# Reshaping a nanobody against a bacterial cupin

A phenylalanine lies on one strand of our target, a bacterial ChrR-like cupin domain-containing protein, offering a greasy ring amid acidic side chains and glycine-bearing loops. The binder is a nanobody (VHH) of 116 residues.

Target sequence: MLSPTDSIVFSNLLEKAVTLRNSDEWDEFRPGVTAHWLYHEDGDGPSAVLLRYQPGARVTEHEHVGYEHMFVLDGDQFDEHGSYPAGSFVVNPPGTCHSPGSVGGCVALLIYERAVRFIDEP

Starting nanobody: QVQLQESGGGLVQPGGSLRLSCAASGDTSSIIVMGWYRQSPGKQRELVATINNLGYTYHVYSVKGRFTISRENAKNAWYLQMNSLKPEDTGVYYCHAIIKDQGESWGQGTQVTVSS

Co-folded model of the target and the binder:
């Protein structure tokens, strides 16, 4: 949907993370995790999405095929490498793997160069 | 390395209470997430509750309002207060930790039996 000559602006994401957290404006993504897409294309192209982790959710191990940039807007996220409260910015380079989760629940902005690959899926 | 040891299990009547303790030793400053799992006979080990190094907590629906996870930073310990116990809570309870860049560690388990 993005044109190479035009910008698209998503204002007030910090406020939206809080107000959307309890709304029903989310698509299924993974068990315990839902998505509010800002943009994405079919296939393995770039995308940006707000992910909502329910308290106690854990995503199975996956590999980052391209760069993944994550900004935690609300709540907490963790993986094998650390804990990430709101305000954290995490860069996951290609070839890295993790199984992220959230104890208290979170909303995070994810920017993917490429869709991730789950380790135990054919 | 982080080593975990549970205590506080036992036999209790329905409606009773128990408090489980998990003591951590070794490189405890690297613990990111602390938790409790349980395994009932014939079933897979399941999550019960977690607390992270930021203080957030989570309890699965079946124990919410009856069980409370807590931690004691000064002692490298976390606890599971179990109230209003039901026969369905019977199982082996394991403490669990996720350790920064070292994977996960498990205790050996403590038996909880809720029976009249």

Numbering runs sequentially along each chain, with no antibody scheme. The nanobody meets that ring, the target's Phe78, with Val33 of CDR1 and Ile98 of CDR3. Its CDR2 spreads around the target's Asp76 and Val103, while CDR3 also reaches Arg58, Glu80 and His81.

Each variant is built from the best design so far, the working design, and compared with it. All structures and outcomes here come from computation, and none has been checked at the bench.

## 1. Y58R

The binder's Tyr58, in CDR2, rests against the target's Pro55, Gly56 and Val103. The Y58R mutation severely compromises predicted affinity, and no reliable bound structure emerges. This uncharged patch probably suits a flat ring better than a flexible, charged chain.

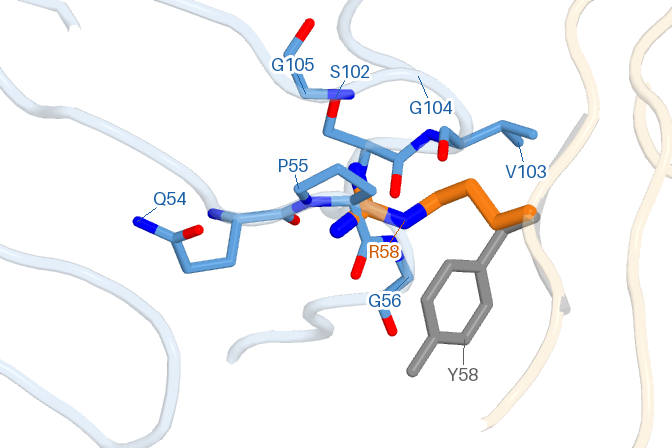
Y58R overlaid on the earlier pose near target Pro55, Gly56 and Val103, with the old side chain gray, the new one orange and target residues blue. Throughout, dashed lines are the polar contacts of just the one model drawn; only those that persist from model to model count as bonds in the text.

## 2. I32R, N53G, I99L and D101F

The binder's Ile32 touches target Gly82 and Ser83, Asn53 hydrogen-bonds to Ser83, and Ile99 grazes Glu80. Its Asp101 pairs backbone to backbone with Glu80 and hydrogen-bonds to His81. What this variant does to predicted binding is reduce it sharply. Its placement is uncertain, and the blame cannot be divided among four substitutions.

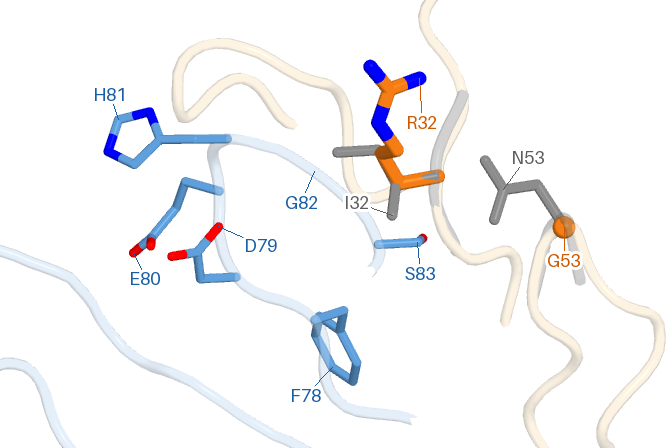
I32R and N53G overlaid on the earlier pose, beside the target stretch from Phe78 to Ser83.

## 3. Y58N

The binder's Tyr58, which covers target Pro55, Gly56 and Val103, now becomes a small, neutral amide. With Y58N, the nanobody likely ranks far below the working design, and it finds no dependable docking position. Since asparagine and arginine both fare badly, the lost ring is a better explanation than charge alone.

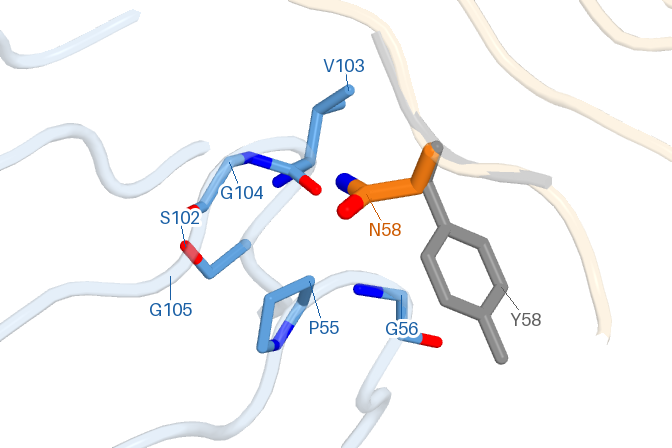
Y58N overlaid on the earlier pose near target Pro55, Gly56 and Val103.

## 4. D101L

Leucine replaces the binder's Asp101, the partner of target Glu80 and His81. Against the working design, D101L likely loses heavily on binding, leaving no trustworthy complex. Leucine could in principle keep the backbone bond, so the trouble may be a greasy side chain in polar surroundings.

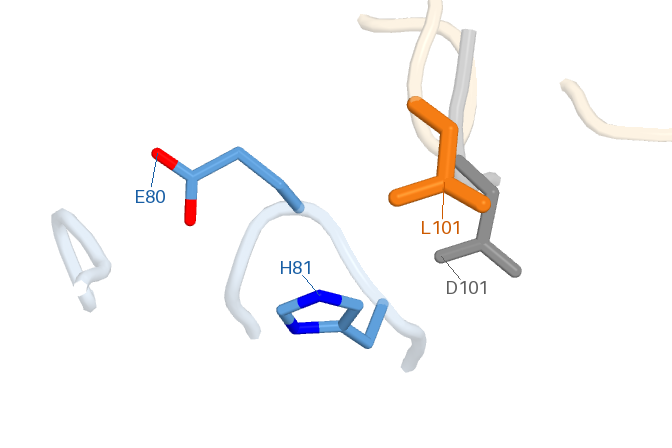
D101L beside target Glu80 and His81.

## 5. I98T

The binder's Ile98, which leans on target Phe78, becomes threonine. Probably, I98T leaves the nanobody binding much less tightly, and its position on the target is unresolved. Threonine keeps the branched shape but is smaller and carries a hydroxyl, which suggests that the ring needs a fuller hydrocarbon partner.

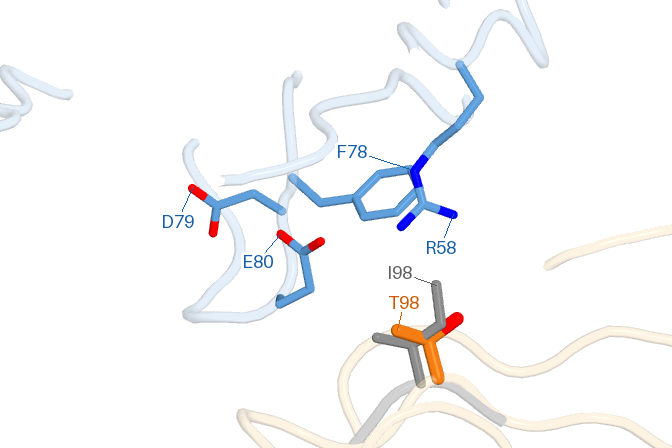
I98T near target Phe78, Arg58 and Glu80.

## 6. N53Y, K100S, D101N and E104W

The binder's Asn53 bonds to target Ser83, Lys100 lies against His81, Asp101 holds Glu80 and His81, and Glu104 forms a salt bridge with Arg58. Together these substitutions badly compromise predicted affinity, with no convincing bound arrangement. Tryptophan cannot make that salt bridge, though any of the changes could contribute.

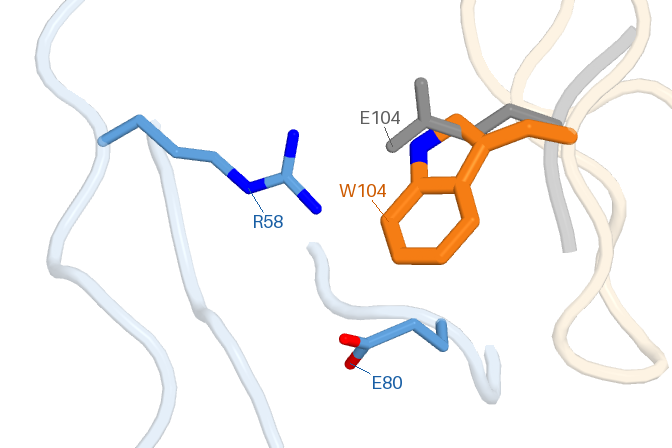
E104W overlaid on the earlier pose near target Arg58 and Glu80.

## 7. Y56R

The binder's Tyr56 lies across target Gly75, Asp76, Val103 and Gly104. What Y56R does to predicted binding is improve it, and this becomes the working design.

Arginine keeps contact with Asp76 and Val103 and adds a salt bridge to Asp76. Nearby, the binder's Thr50 now reaches Val103 and its Leu54 reaches Asp76, while Ile32 lets go of Ser83. Arginine probably suits this spot because its charged tip answers the acid while its hydrocarbon stem still covers the valine.

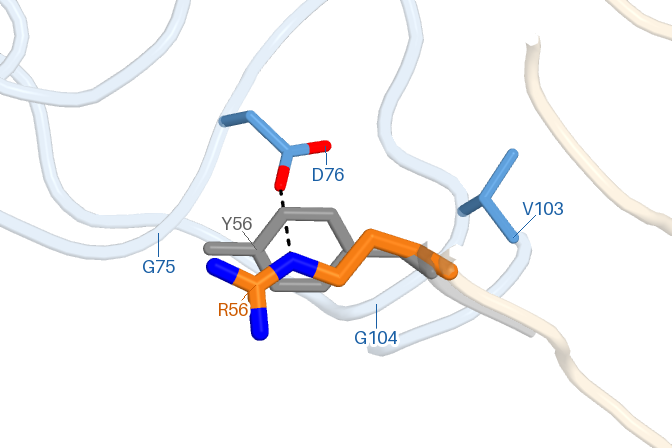
Y56R among target Gly75, Asp76, Val103 and Gly104.

## 8. I32R, V33Y, T50F and L54I

The binder's Ile32 now touches target Phe78, Glu80 and Gly82. Its Val33 meets Phe78 and Val103, Thr50 meets Val103, and Leu54 spans Asp76, Ser83 and Pro85. With these substitutions, the nanobody likely ranks well below the working design and has no credible pose. Three side chains grow considerably, so crowding is plausible, but none is tested alone.

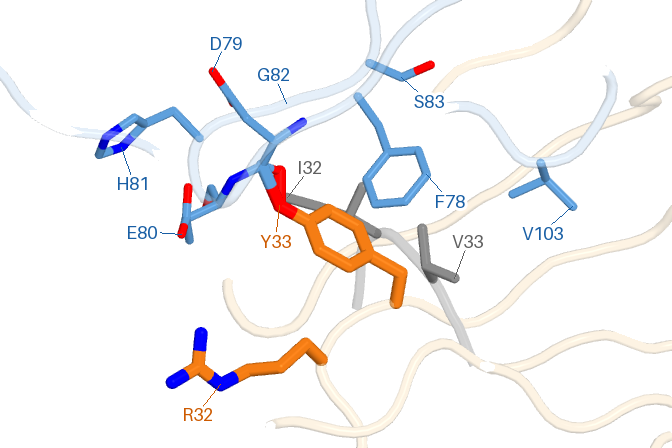
V33Y and I32R near target Phe78, Glu80, Gly82 and Val103.

## 9. N52S

The binder's Asn52 hydrogen-bonds to target Asp76 and touches Val103. Against the working design, N52S likely wins on binding, and it is carried forward alongside Y56R.

Serine keeps the Val103 contact but gives up the hydrogen bond, so the contacts do not explain the gain. Perhaps a smaller residue fits more comfortably now that the binder's Arg56 engages Asp76.

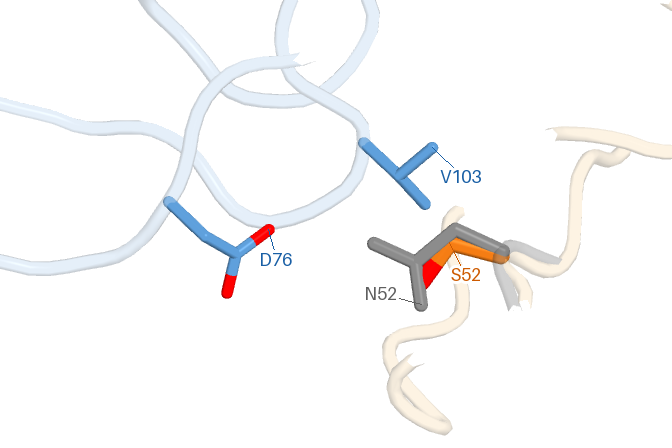
N52S beside target Asp76 and Val103.

## 10. I32R, V33T, Y58D and K100I

The binder's Ile32 and Val33 flank target Phe78, Tyr58 covers the Pro55 patch, and Lys100 touches His81. Probably, this set leaves the nanobody binding far less tightly, and no firm placement is found. Losing the tyrosine ring fits the earlier results, although Y58D is not isolated here.

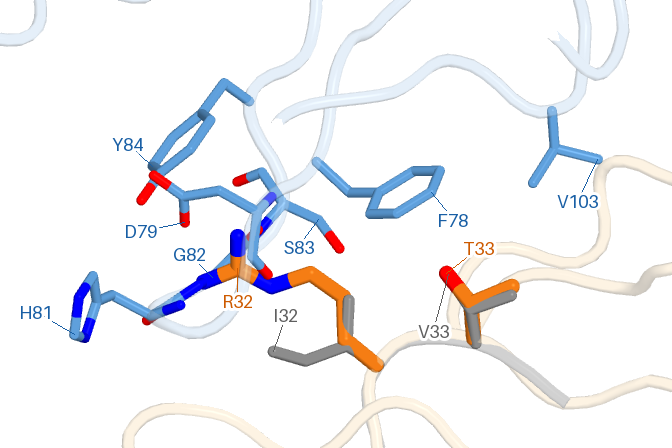
I32R and V33T overlaid on the earlier pose near target Phe78, Gly82 and Val103.

## 11. I32F, R56Y, I98A and I99G

The binder's Ile32 and Ile98 contact target Phe78, Arg56 bridges to Asp76, and Ile99 brushes Glu80. These mutations greatly weaken predicted affinity, and the bound geometry is unclear. Undoing Y56R and trimming position 98 are both reasonable suspects, given the single substitutions at those sites.

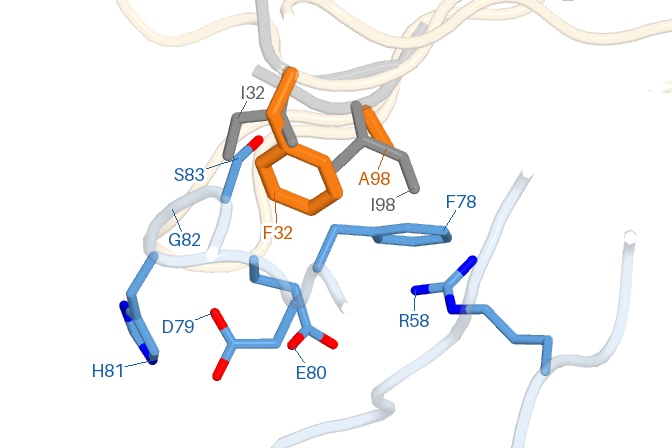
I32F and I98A overlaid on the earlier pose near target Phe78, Arg58 and Glu80.

## 12. T50H, R56H, I98F and E104Y

The binder's Thr50 touches target Val103 and Ile98 touches Phe78, while its Arg56 and Glu104 pair with target Asp76 and Arg58, respectively. The expected effect on binding is a steep reduction, with no well-defined complex. Both salt-bridging residues are replaced and four rings arrive at once, so lost charge pairing and poor fit cannot be told apart.

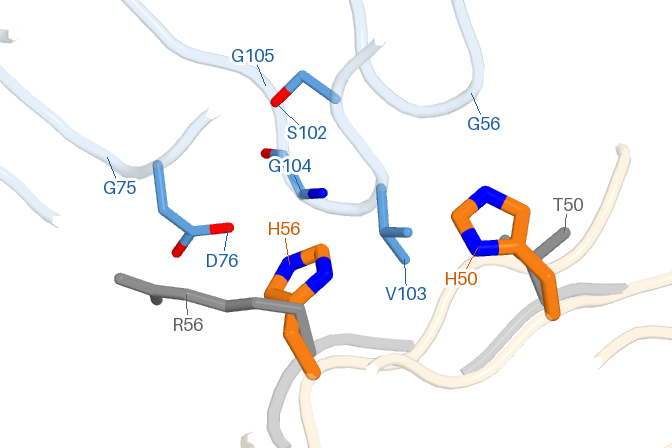
R56H and T50H overlaid on the earlier pose near target Asp76, Val103 and Gly104.

## 13. T50A, T57V, D101N and E104D

The binder's Thr50 touches target Val103, and Thr57 only skims it. Its Asp101 bonds to Glu80 and His81, and Glu104 pairs with Arg58 while sitting close to the like-charged Glu80. With these substitutions, the nanobody likely ranks above the working design, and all four are kept.

The new residues preserve those contacts, including the uneasy closeness of the binder's Asp104 to target Glu80. The binder's framework Leu47 also reaches target Gly56. Removing a negative charge at position 101 may ease repulsion from Glu80, but no one substitution can claim the gain.

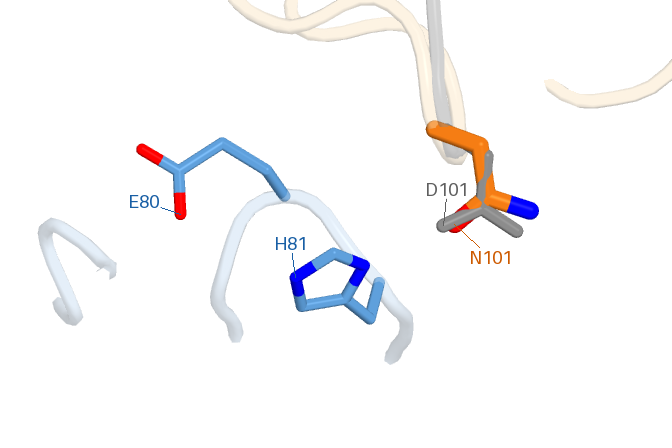
D101N beside target Glu80 and His81.

## 14. L54I, I99D, N101D and G103D

The binder's Leu54 spans target Asp76, Ser83 and Pro85. Its Ile99 and Gly103 lightly touch Glu80, and Asn101 bonds to Glu80 and His81. This variant likely loses by a wide margin on binding, without a reliable pose. Three new acids around Glu80 suggest repulsion, though L54I may also matter.

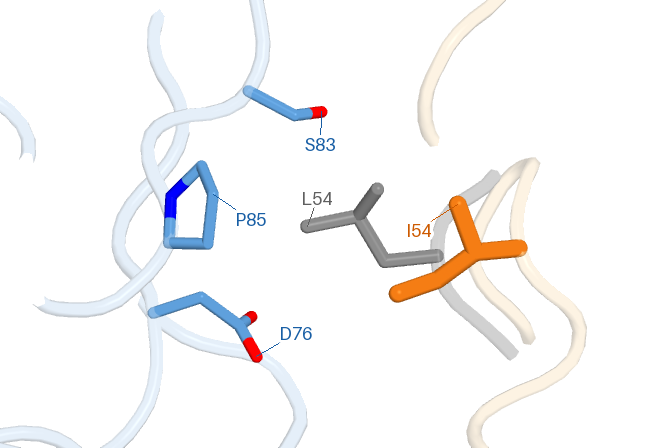
L54I overlaid on the earlier pose near target Asp76, Ser83 and Pro85.

## 15. I32T, V57L, Y58Q and N101T

The binder's Ile32 meets target Phe78, Glu80 and Gly82, Val57 grazes Val103, Tyr58 covers the Pro55 patch, and Asn101 holds Glu80 and His81. Probably, these changes leave binding much weaker, and the nanobody cannot be placed with confidence. Another polar replacement for Tyr58 could be enough, but the other substitutions cloud the picture.

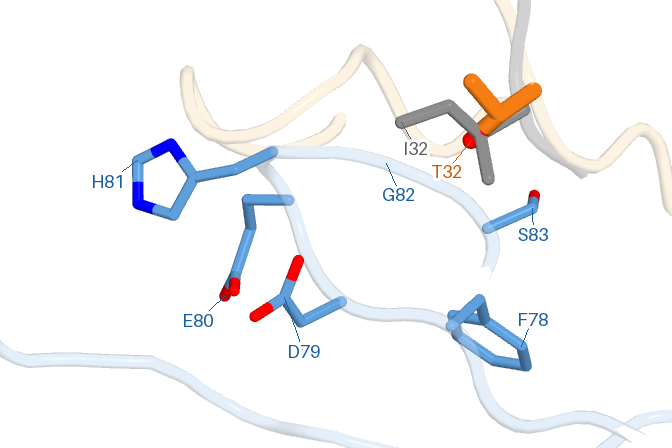
I32T overlaid on the earlier pose near target Phe78, Glu80 and Gly82.

## 16. L54Y

Tyrosine replaces the binder's Leu54, which touches target Asp76, Ser83 and Pro85. The L54Y mutation compromises predicted affinity, so leucine stays. Tyrosine still meets Ser83 and Pro85 but misses Asp76, and the binder's Arg56 loses touch with target Gly104. The larger ring may nudge CDR2 out of its close fit.

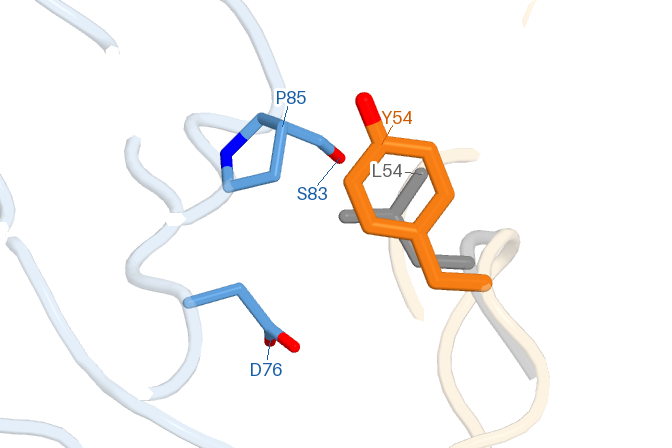
L54Y beside target Asp76, Ser83 and Pro85.

## 17. S52T

The binder's Ser52, which touches target Val103, gains a methyl group. What S52T does to predicted binding is reduce it greatly.

Threonine still meets Val103, but contacts shift elsewhere. The binder's Ile32 trades target Phe78 for His81, Leu47 leaves Gly56, and Leu54 leaves Asp76, while Tyr58 picks up Gly104. Because the larger asparagine was tolerated here, branching next to the backbone is a likelier problem than size alone.

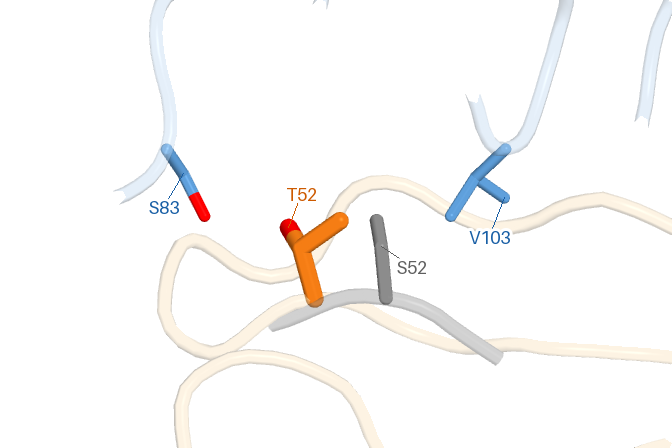
S52T near target Ser83 and Val103.

## 18. N101Q

The binder's Asn101, bonded to target Glu80 and His81, grows by one carbon. With N101Q, the nanobody likely ranks alongside the working design, which keeps its asparagine. Glutamine retains the backbone bond to Glu80 but drops the bond to His81. That second bond therefore looks dispensable, and leucine's poor showing more probably reflects its lack of polarity.

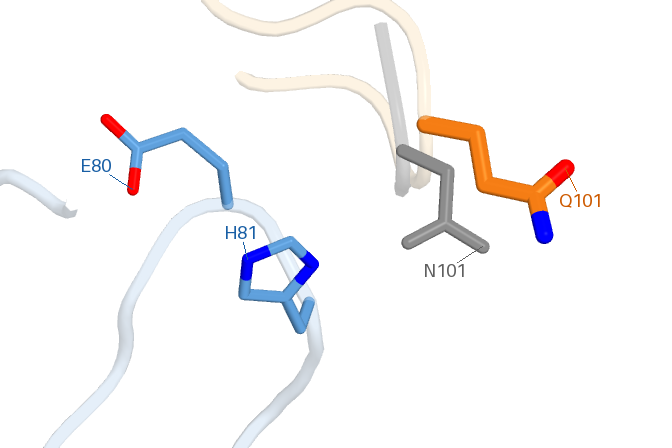
N101Q beside target Glu80 and His81.

## 19. I32V, S52P, Y58F and N101D

The binder's Ile32 touches target Phe78, Glu80 and Gly82, Ser52 touches Val103, Tyr58 covers Pro55, Gly56 and Val103, and Asn101 bonds to Glu80 and His81. Against the working design, this variant likely loses badly on binding.

The binder's Val32 reaches only target Gly82 and Ser83, and Phe58 swaps Gly56 for Gly104, while Pro52 and Asp101 keep their predecessors' contacts. New backbone hydrogen bonds link binder Leu54 to Ser83 and binder Arg56 to Asp76. However, Asn53 loses its Ser83 bond, and Leu47 and Leu54 part from Gly56 and Asp76. The interface seems to have slipped, with no single cause identifiable.

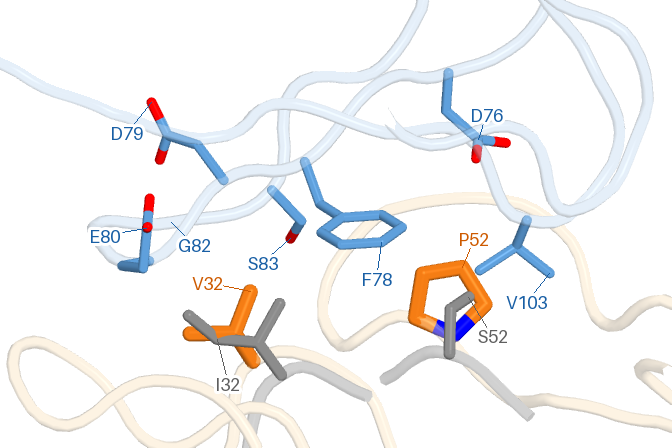
I32V and S52P near target Phe78, Gly82, Ser83 and Val103.

## What this target wants

The best design is variant 13, which carries T50A, N52S, Y56R, T57V, D101N and E104D. It is predicted to bind far better than the starting nanobody, with a confidently modelled interface.

Final nanobody: QVQLQESGGGLVQPGGSLRLSCAASGDTSSIIVMGWYRQSPGKQRELVAAISNLGRVYHVYSVKGRFTISRENAKNAWYLQMNSLKPEDTGVYYCHAIIKNQGDSWGQGTQVTVSS

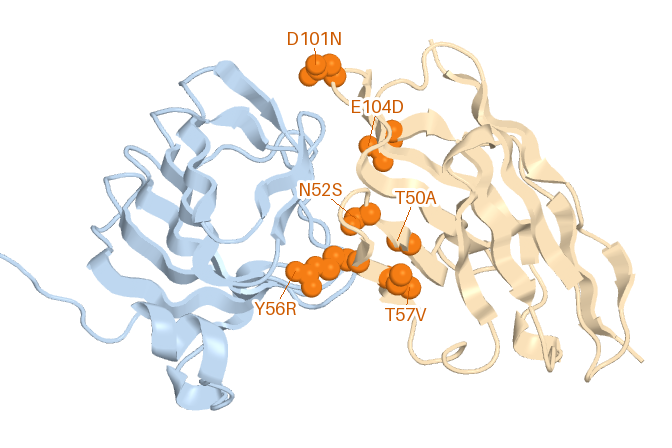
The final complex, with the target pale blue, the binder pale orange and side chains that differ from the start shown as orange spheres.

The predictions favor a hydrophobic center. The binder's Ile32, Val33 and Ile98 surround target Phe78, with the clearest evidence for Ile98. In CDR2, they favor tyrosine at 58 over the target's Pro55 patch, a small, unbranched serine at 52 against Val103, and leucine over tyrosine at 54.

Around that center, they favor complementary charge and polarity. The binder's Arg56 pairs with target Asp76, and a polar residue at 101, either asparagine or glutamine, keeps the backbone link to Glu80. An acid at binder position 104 pairs with target Arg58 in every working design, though it is never changed alone.

The substitutions to avoid, by these predictions, are polar replacements for the binder's Tyr58 or Ile98, threonine at 52 and leucine at 101. Extra acids near target Glu80 and bulky residues around its Phe78 and Val103 also look unfavorable, although that evidence comes mostly from combined changes.